Q: Which two sequences are we starting from?

A: The target, a WGR domain-containing protein from Pseudomonas: MSRHFCLTRRSPGVVTRIECAIHPLAGGQGLWTLLCAAGLDAAQPSAVKAQGPFHGLAEAQAVLGEIIDNLRGQGYRNVDEPSIWCLHMQAELRRQNAGRGHPAGDFRWVP

The starting design, a 94-residue minibinder: PKEYTEEEIAKEVMKEFSDLSDEYMKEKYGVTKEELEELLREELKEFRKRTGKKMGKRFLNEVIEGIKAYFSISPRTTKEEVRESIRRILEQLR

Modelled complex:
């Protein structure tokens, strides 16, 4: 199953866009997050949201699949274009990862 | 061409949520219909004051569709997150 989707819905004079992706969370605990961005079909989304954490890839994929099915029921269709909001979703992933994956002790260098 | 008031735009947006109960709205989205309508009025009023934007039919449709797209991805949101999303939608429509 793909881990990233770009979808648009066309209404008279308006196009809306949703991008969804799943990513592992930092910290090595087998946790995953689902990121969704939505907005008008423009250079920036109006919102980016995270769902989770999910325990394993399969759980995240199941939730993503439900979201995609619901969006298609609303009239969204997949587009073959590259992501235009990848950087915005990466920024949200960094926020979700804040404090994860860092040990409680020091990073040390030794001569 | 018709211009819409903040109240008229908010009411048109709320038609998209007319089939949902307030209990469902609050549980799923974190706001009641009344709260969402109030947020829309407040942000539209501030947007008009700040920008002088003509709020015609195209603007109305873009607001409706932007709000629908936001709620398509926004389980368990908060009132303040909803306000921020409305603000961002409007700024894209300057």
């Amino acid at each position: 199953m793909s881990r990233h989707f770009c979808l648009t819905r066309r209404s008279p004079g308006v196009v809306t866009r949703i991008e969804c992706a799943i990513h592992p969370l930092a910290g090595g605990q087998g946790l995953w997050t689902l990121l969704c961005a939505a907005g008008l079909d423009a250079a920036q989304p109006s919102a980016v949201k995270a769902q989770g954490p999910f325990h394993g890839l399969a759980e995240a994929q199941a939730v993503l699949g439900e979201i995609i099915d619901n969006l298609r029921g609303q009239g969204y269709r997949n587009v073959d274009e590259p992501s235009i909001w990848c950087l915005h979703m990466q920024a949200e992933l960094r926020r979700q990862n804040a404090g994860r994956g860092h040990p409680a002790g020091d990073f040390r260098w030794v001569p | 061409p018709k211009e819409y008031t903040e109240e008229e735009i908010a009411k048109e947006v709320m038609k998209e949520f007319s089939d949902l109960s307030d209990e469902y709205m609050k549980e799923k989205y974190g706001v009641t219909k009344e709260e969402l309508e109030e947020l829309l009025r407040e942000e539209l009023k501030e947007f008009r004051k700040r920008t002088g934007k003509k709020m015609g039919k195209r603007f109305l449709n873009e607001v409706i569709e932007g709000i629908k797209a936001y709620f398509s991805i926004s389980p368990r949101t908060t009132k303040e997150e909803v306000r921020e999303s409305i603000r961002r939608i409007l700024e894209q429509l300057r």

Q: Where do they meet?

A: Helices 4 and 5 of the binder lie against target strands carrying Arg9, Ile18, Cys36, Leu40 and Lys49, with a loop around Gln44 and the helical residue Gln74 alongside. Every structure and outcome here is computed, and none is a laboratory measurement.

Q: The binder's Gly66 only grazes the target's Thr16 and Leu40. What affinity change is expected for Gly66→Ser?

A: A predicted increase, making this the current lead. Serine's own contacts are just as faint, but the binder's Arg88 and Gln92 gain hydrogen bonds to the target backbone. Replacing flexible glycine may steady helix 4.

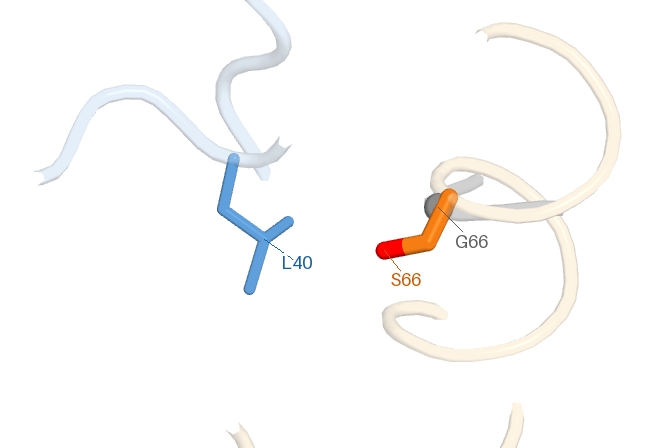
Gly66→Ser beside Leu40, with the old side chain gray, the new one orange and target residues blue. Throughout, dashed lines are the polar contacts of just the one model drawn; the text follows the consensus of the predictions, so the two can differ.

Q: The binder's Glu65 forms a salt bridge with the target's Arg9, hydrogen-bonds to Ser11 and packs against Ser11 and Val14. Its Pro75 rests on the target's Gln51. How would you estimate Glu65→Asp with Pro75→Leu?

A: They likely impair binding. Aspartate keeps both polar links but loses the Ser11 packing, while leucine still meets Gln51. Either swap could be responsible.

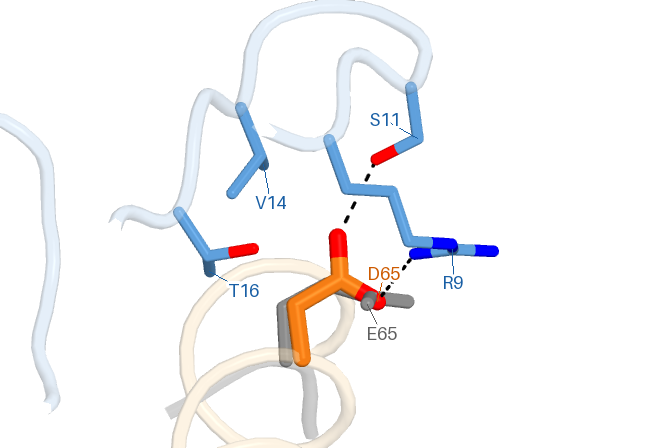
Glu65→Asp with the target's Arg9, Ser11, Val14 and Thr16.

Q: The binder's Ile73 nestles among the target's Ile18, Cys36, Ala37, Ala38, Ala47 and Lys49, and its Arg88 hydrogen-bonds to the target's Ser46 backbone. Would I regret ordering Ile73→Trp with Arg88→Asn?

A: Probably; predicted binding is far worse. Tryptophan leaves Ile18 and the alanines for the target's Leu34, Gln51 and Ile67, suggesting it is too bulky for the original spot. Asparagine also loses the hydrogen bond, so the cause isn't isolated.

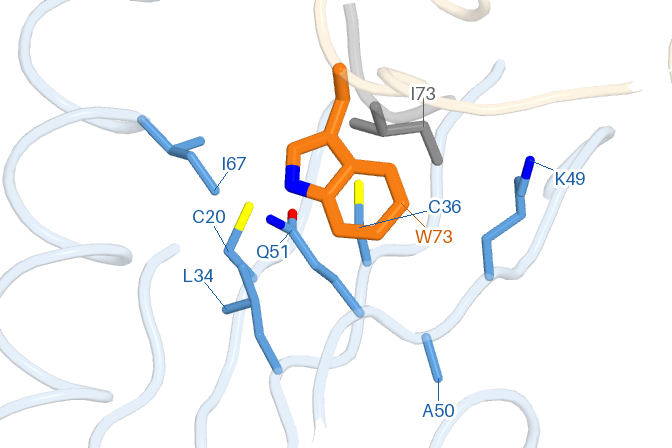
Ile73→Trp with the target's Leu34, Cys36, Lys49, Gln51 and Ile67.

Q: What's Ile73→Leu alone likely to do in that same patch?

A: Likely diminish binding. Leucine gains a backbone hydrogen bond to the target's Gln51 but loses Ile18, Ala37 and Ala47, and the binder's Arg88 loses its hydrogen bond. The two side chains are equal in size, so shape seems to matter.

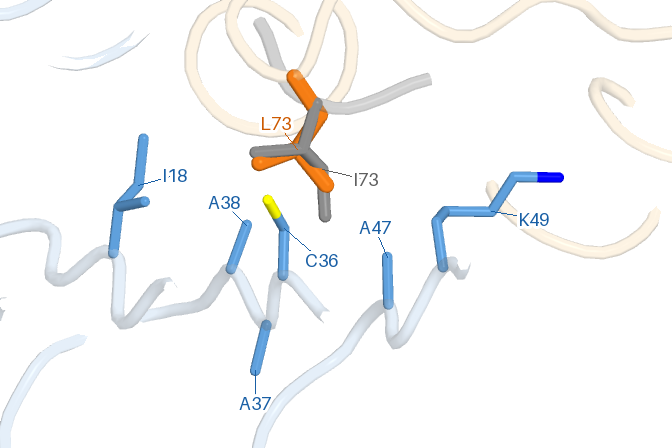
Ile73→Leu with the target's Ile18, Cys36, Ala38 and Lys49.

Q: The binder's Glu65 and Glu81 pair with the target's Arg9 and Lys49, respectively. What affinity change is expected for Glu65→Asp with Glu81→His?

A: A large predicted decrease. Aspartate behaves as before, while histidine, usually neutral, loses the Lys49 salt bridge. Arg88's hydrogen bond goes too. This fares worse than the earlier Asp65 pairing, hinting that histidine adds a cost, though neither swap appears alone.

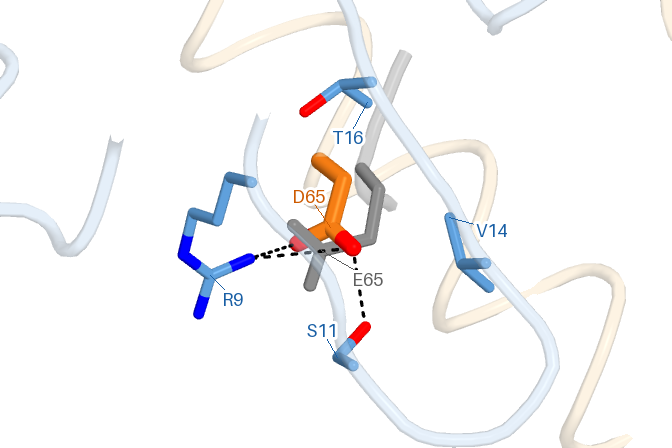
Glu65→Asp with the target's Arg9, Ser11, Val14 and Thr16.

Q: The binder's Lys68 sits near a like charge, the target's Arg9, and its Thr77 brushes the target's Lys49. Would Lys68→Tyr with Thr77→Met improve, impair or maintain binding?

A: Likely impair it severely. The prediction finds no reliable placement for the binder, so contacts can't tell us which swap hurts.

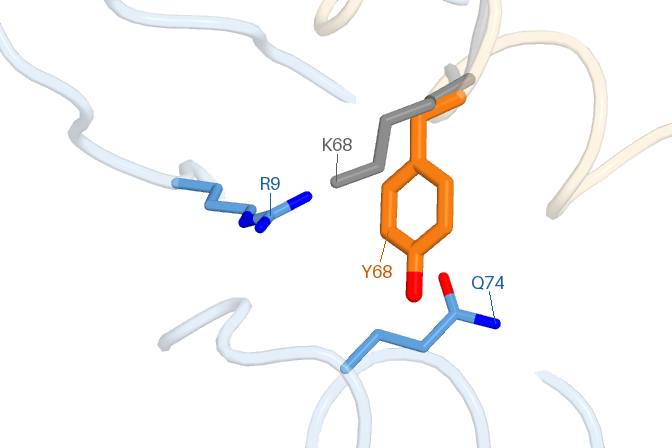
Lys68→Tyr with the target's Arg9 and Gln74.

Q: The binder's Glu62 hardly reaches the target's Val14 and Leu40. Is Glu62→Asp something I'd regret?

A: Probably; modelled binding gets worse. Aspartate does pack against Leu40, so the contacts don't explain it. Its weaker preference for helices might.

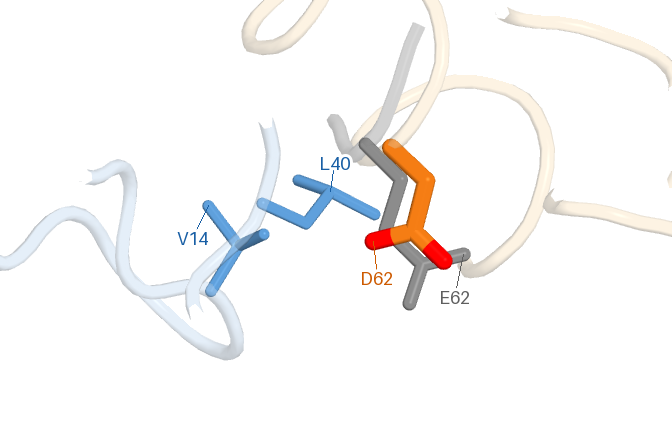
Glu62→Asp with the target's Val14 and Leu40.

Q: The binder's Tyr70 leans on the target's Ala47. What's Tyr70→Trp likely to do?

A: Likely weaken binding. Tryptophan still meets Ala47, and the binder's Glu62 settles against Leu40. The larger ring finds no new partner, but the reason for the decline is unclear.

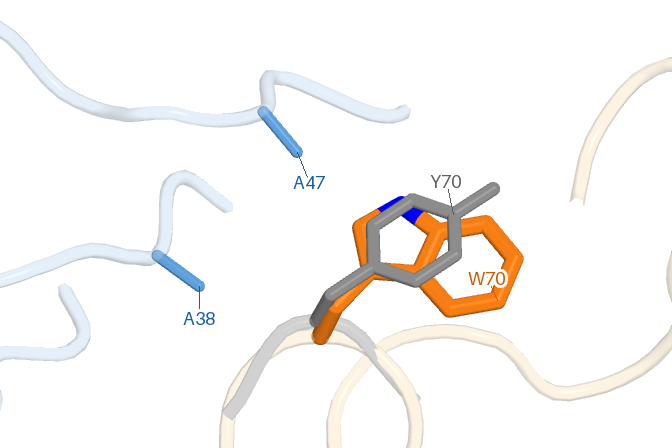
Tyr70→Trp with the target's Ala38 and Ala47.

Q: The binder's Gln92 hydrogen-bonds to the target backbone at Gln44 and Pro45 and touches Ser46. What affinity change is expected for Gln92→Tyr?

A: An increase is predicted, and this becomes the current lead. Tyrosine hydrogen-bonds to the backbone of Leu40 and Gln44 and packs against both, plus Pro45 and Ser46. Its ring probably adds buried surface while its hydroxyl preserves polar bonding.

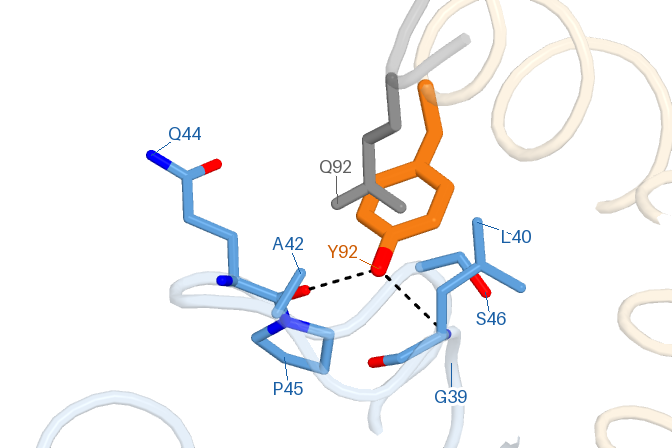
Gln92→Tyr with the target's Leu40, Gln44, Pro45 and Ser46.

Q: The binder's Lys68 is still close to the target's Arg9. What's your estimate for Lys68→Arg?

A: It likely maintains binding, and isn't carried forward. Arginine adds packing against the target's Arg9 and Gln74, but the like charges remain, perhaps offsetting any benefit.

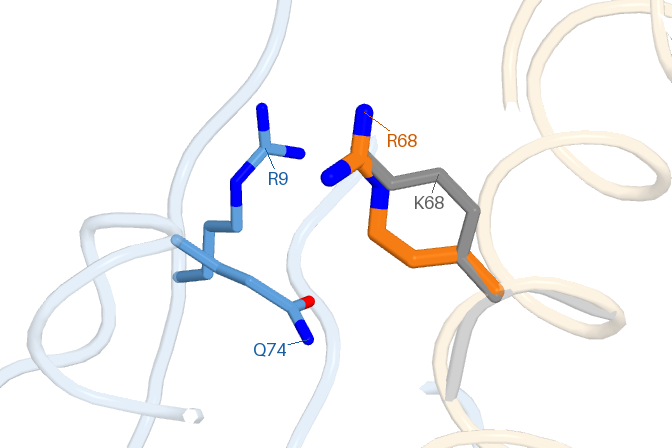
Lys68→Arg with the target's Arg9 and Gln74.

Q: The binder's Ala69 skims the target's Ile18, Ala38 and Tyr76, and its Ile73 covers the patch around Cys36. Would I regret Ala69→Val with Ile73→Arg?

A: Probably; predicted binding is much worse, with no trustworthy docked arrangement. Arginine would put a positive charge in a largely nonpolar patch beside Lys49, and valine might crowd the strands. Either could be the cause.

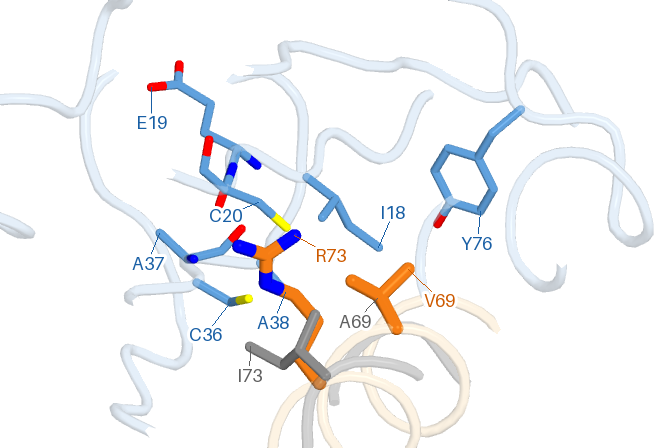
Ile73→Arg and Ala69→Val laid onto the earlier design's pose, with the target's Ile18, Cys36, Ala38 and Tyr76.

Q: Ala69 has only those light contacts, and the binder's Ser74 lies against the target's Lys49. What are Ala69→Tyr and Ser74→Gln likely to do?

A: Likely diminish binding sharply, with the binder's position again uncertain. Both steps that enlarge Ala69 fare badly, suggesting little room there, although each includes a second swap.

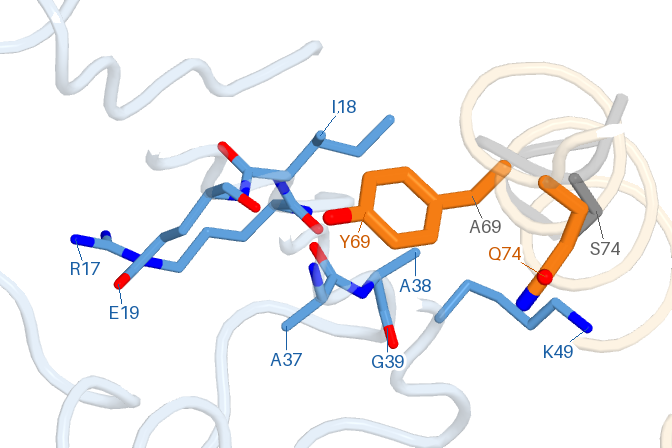
Ala69→Tyr and Ser74→Gln laid onto the earlier design's pose, with the target's Ile18, Ala38 and Lys49.

Q: The binder's Asn61 just brushes the target's Pro12 and Val14. What affinity change is expected for Asn61→Leu?

A: None to speak of in the prediction, so the current lead stands. The binder's Arg58 gains a hydrogen bond to the target's Gly13 backbone, but leucine stays as peripheral as asparagine, probably burying little.

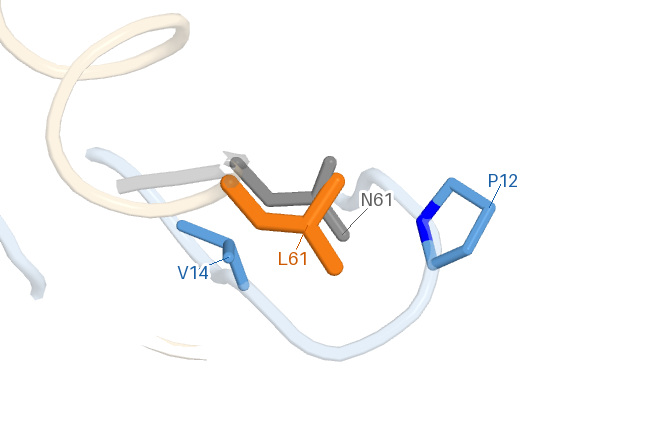
Asn61→Leu with the target's Pro12 and Val14.

Q: The binder's Tyr92 spans the target's Leu40 and Gln44 through Ser46. How would you estimate Tyr92→Trp?

A: It likely impairs binding. Tryptophan packs against Leu40 and Ala42 and keeps the Gln44 hydrogen bond, but loses the bond to Leu40 and the packing along Gln44 through Ser46. Tyrosine's shape and hydroxyl seem to fit better.

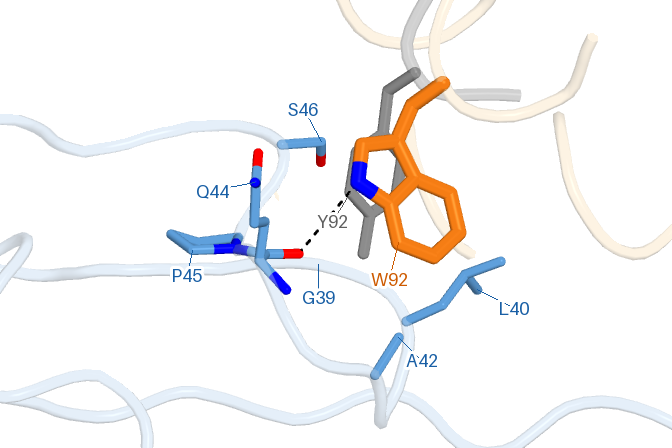
Tyr92→Trp with the target's Leu40, Ala42, Gln44, Pro45 and Ser46.

Q: The binder's Ser66 scarcely meets the target's Leu40, and its Pro75 rests on the target's Gln51. Would I regret Ser66→Leu with Pro75→Gly?

A: No, predicted binding improves, and both swaps enter the current lead. Leucine packs against the target's Gly39, Leu40 and Ser46, while glycine nearly lets go of Gln51. The binder's Tyr70 now reaches Lys49, though Glu81 loses its salt bridge there. Leucine's nonpolar packing is a plausible cause, but glycine may also relax the loop.

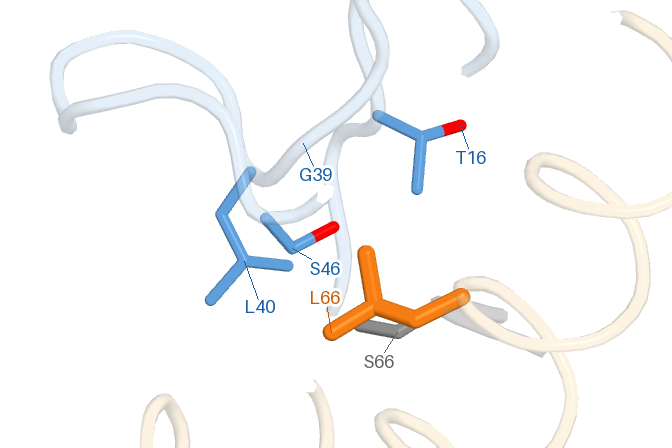
Ser66→Leu with the target's Thr16, Gly39, Leu40 and Ser46.

Q: The binder's Glu62 only skirts the target's Val14 and Leu40. What's Glu62→Met likely to do?

A: Likely nothing much, so glutamate stays. Methionine packs against Val14, and Arg58 again bonds to the target's Gly13 backbone. This edge may be too exposed to reward a nonpolar side chain.

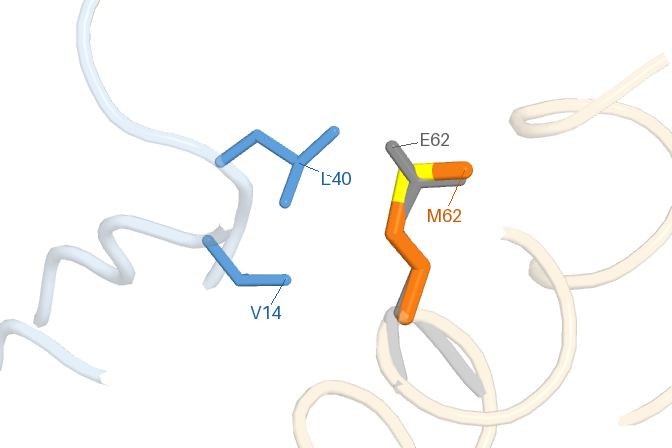
Glu62→Met with the target's Val14 and Leu40.

Q: The binder's Glu65 pairs with the target's Arg9 and touches Val14. Its Ile73 contacts the target's Ile18, Cys36, Ala37 and Lys49, with a backbone hydrogen bond to Gln51. What affinity change is expected for Glu65→His with Ile73→Tyr?

A: A large predicted decrease. Histidine hydrogen-bonds to Arg9 without the salt bridge. Tyrosine keeps most of isoleucine's partners, but the binder shifts and its Leu66 leaves Gly39 and Leu40. Lost charge, added bulk or both may outweigh the new contacts elsewhere.

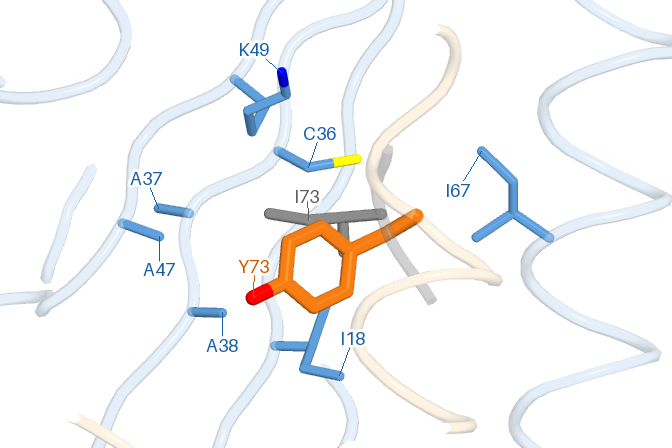
Ile73→Tyr with the target's Ile18, Cys36, Ala38 and Lys49.

Q: Which design is best overall?

A: The one carrying Gly66→Leu, Pro75→Gly and Gln92→Tyr relative to the start. Its predicted binding is far better, with a confidently modelled interface: PKEYTEEEIAKEVMKEFSDLSDEYMKEKYGVTKEELEELLREELKEFRKRTGKKMGKRFLNEVIELIKAYFSISGRTTKEEVRESIRRILEYLR

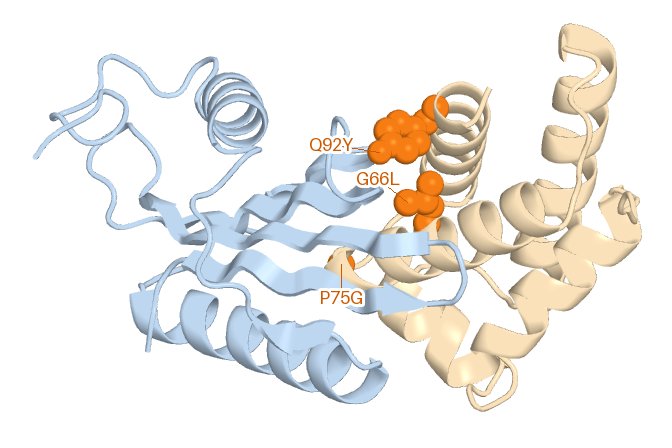
The final complex, with the target pale blue, the binder pale orange and side chains that differ from the start as orange spheres.

Q: So what does this target want from a binder?

A: The predictions favor isoleucine at binder position 73, fitted against the target's Ile18 and Cys36, and tyrosine at 92, packing and hydrogen-bonding along the stretch from Leu40 to Ser46. They favor leucine at 66 against Leu40, seen together with glycine at 75. The binder's Glu65 supplies a negative partner for Arg9, its Tyr70 packs against Lys49, and its Ser72 hydrogen-bonds to the target's Gln74.

They argue against tryptophan at 70 or 92, aspartate at 62 and leucine at 73. Paired swaps suggest, less firmly, keeping Glu65 and a small Ala69, and avoiding bulk or charge at 73. Nonpolar side chains at 61 and 62 bring no clear predicted gain, so close fit at the main contacts seems to count for more than added size.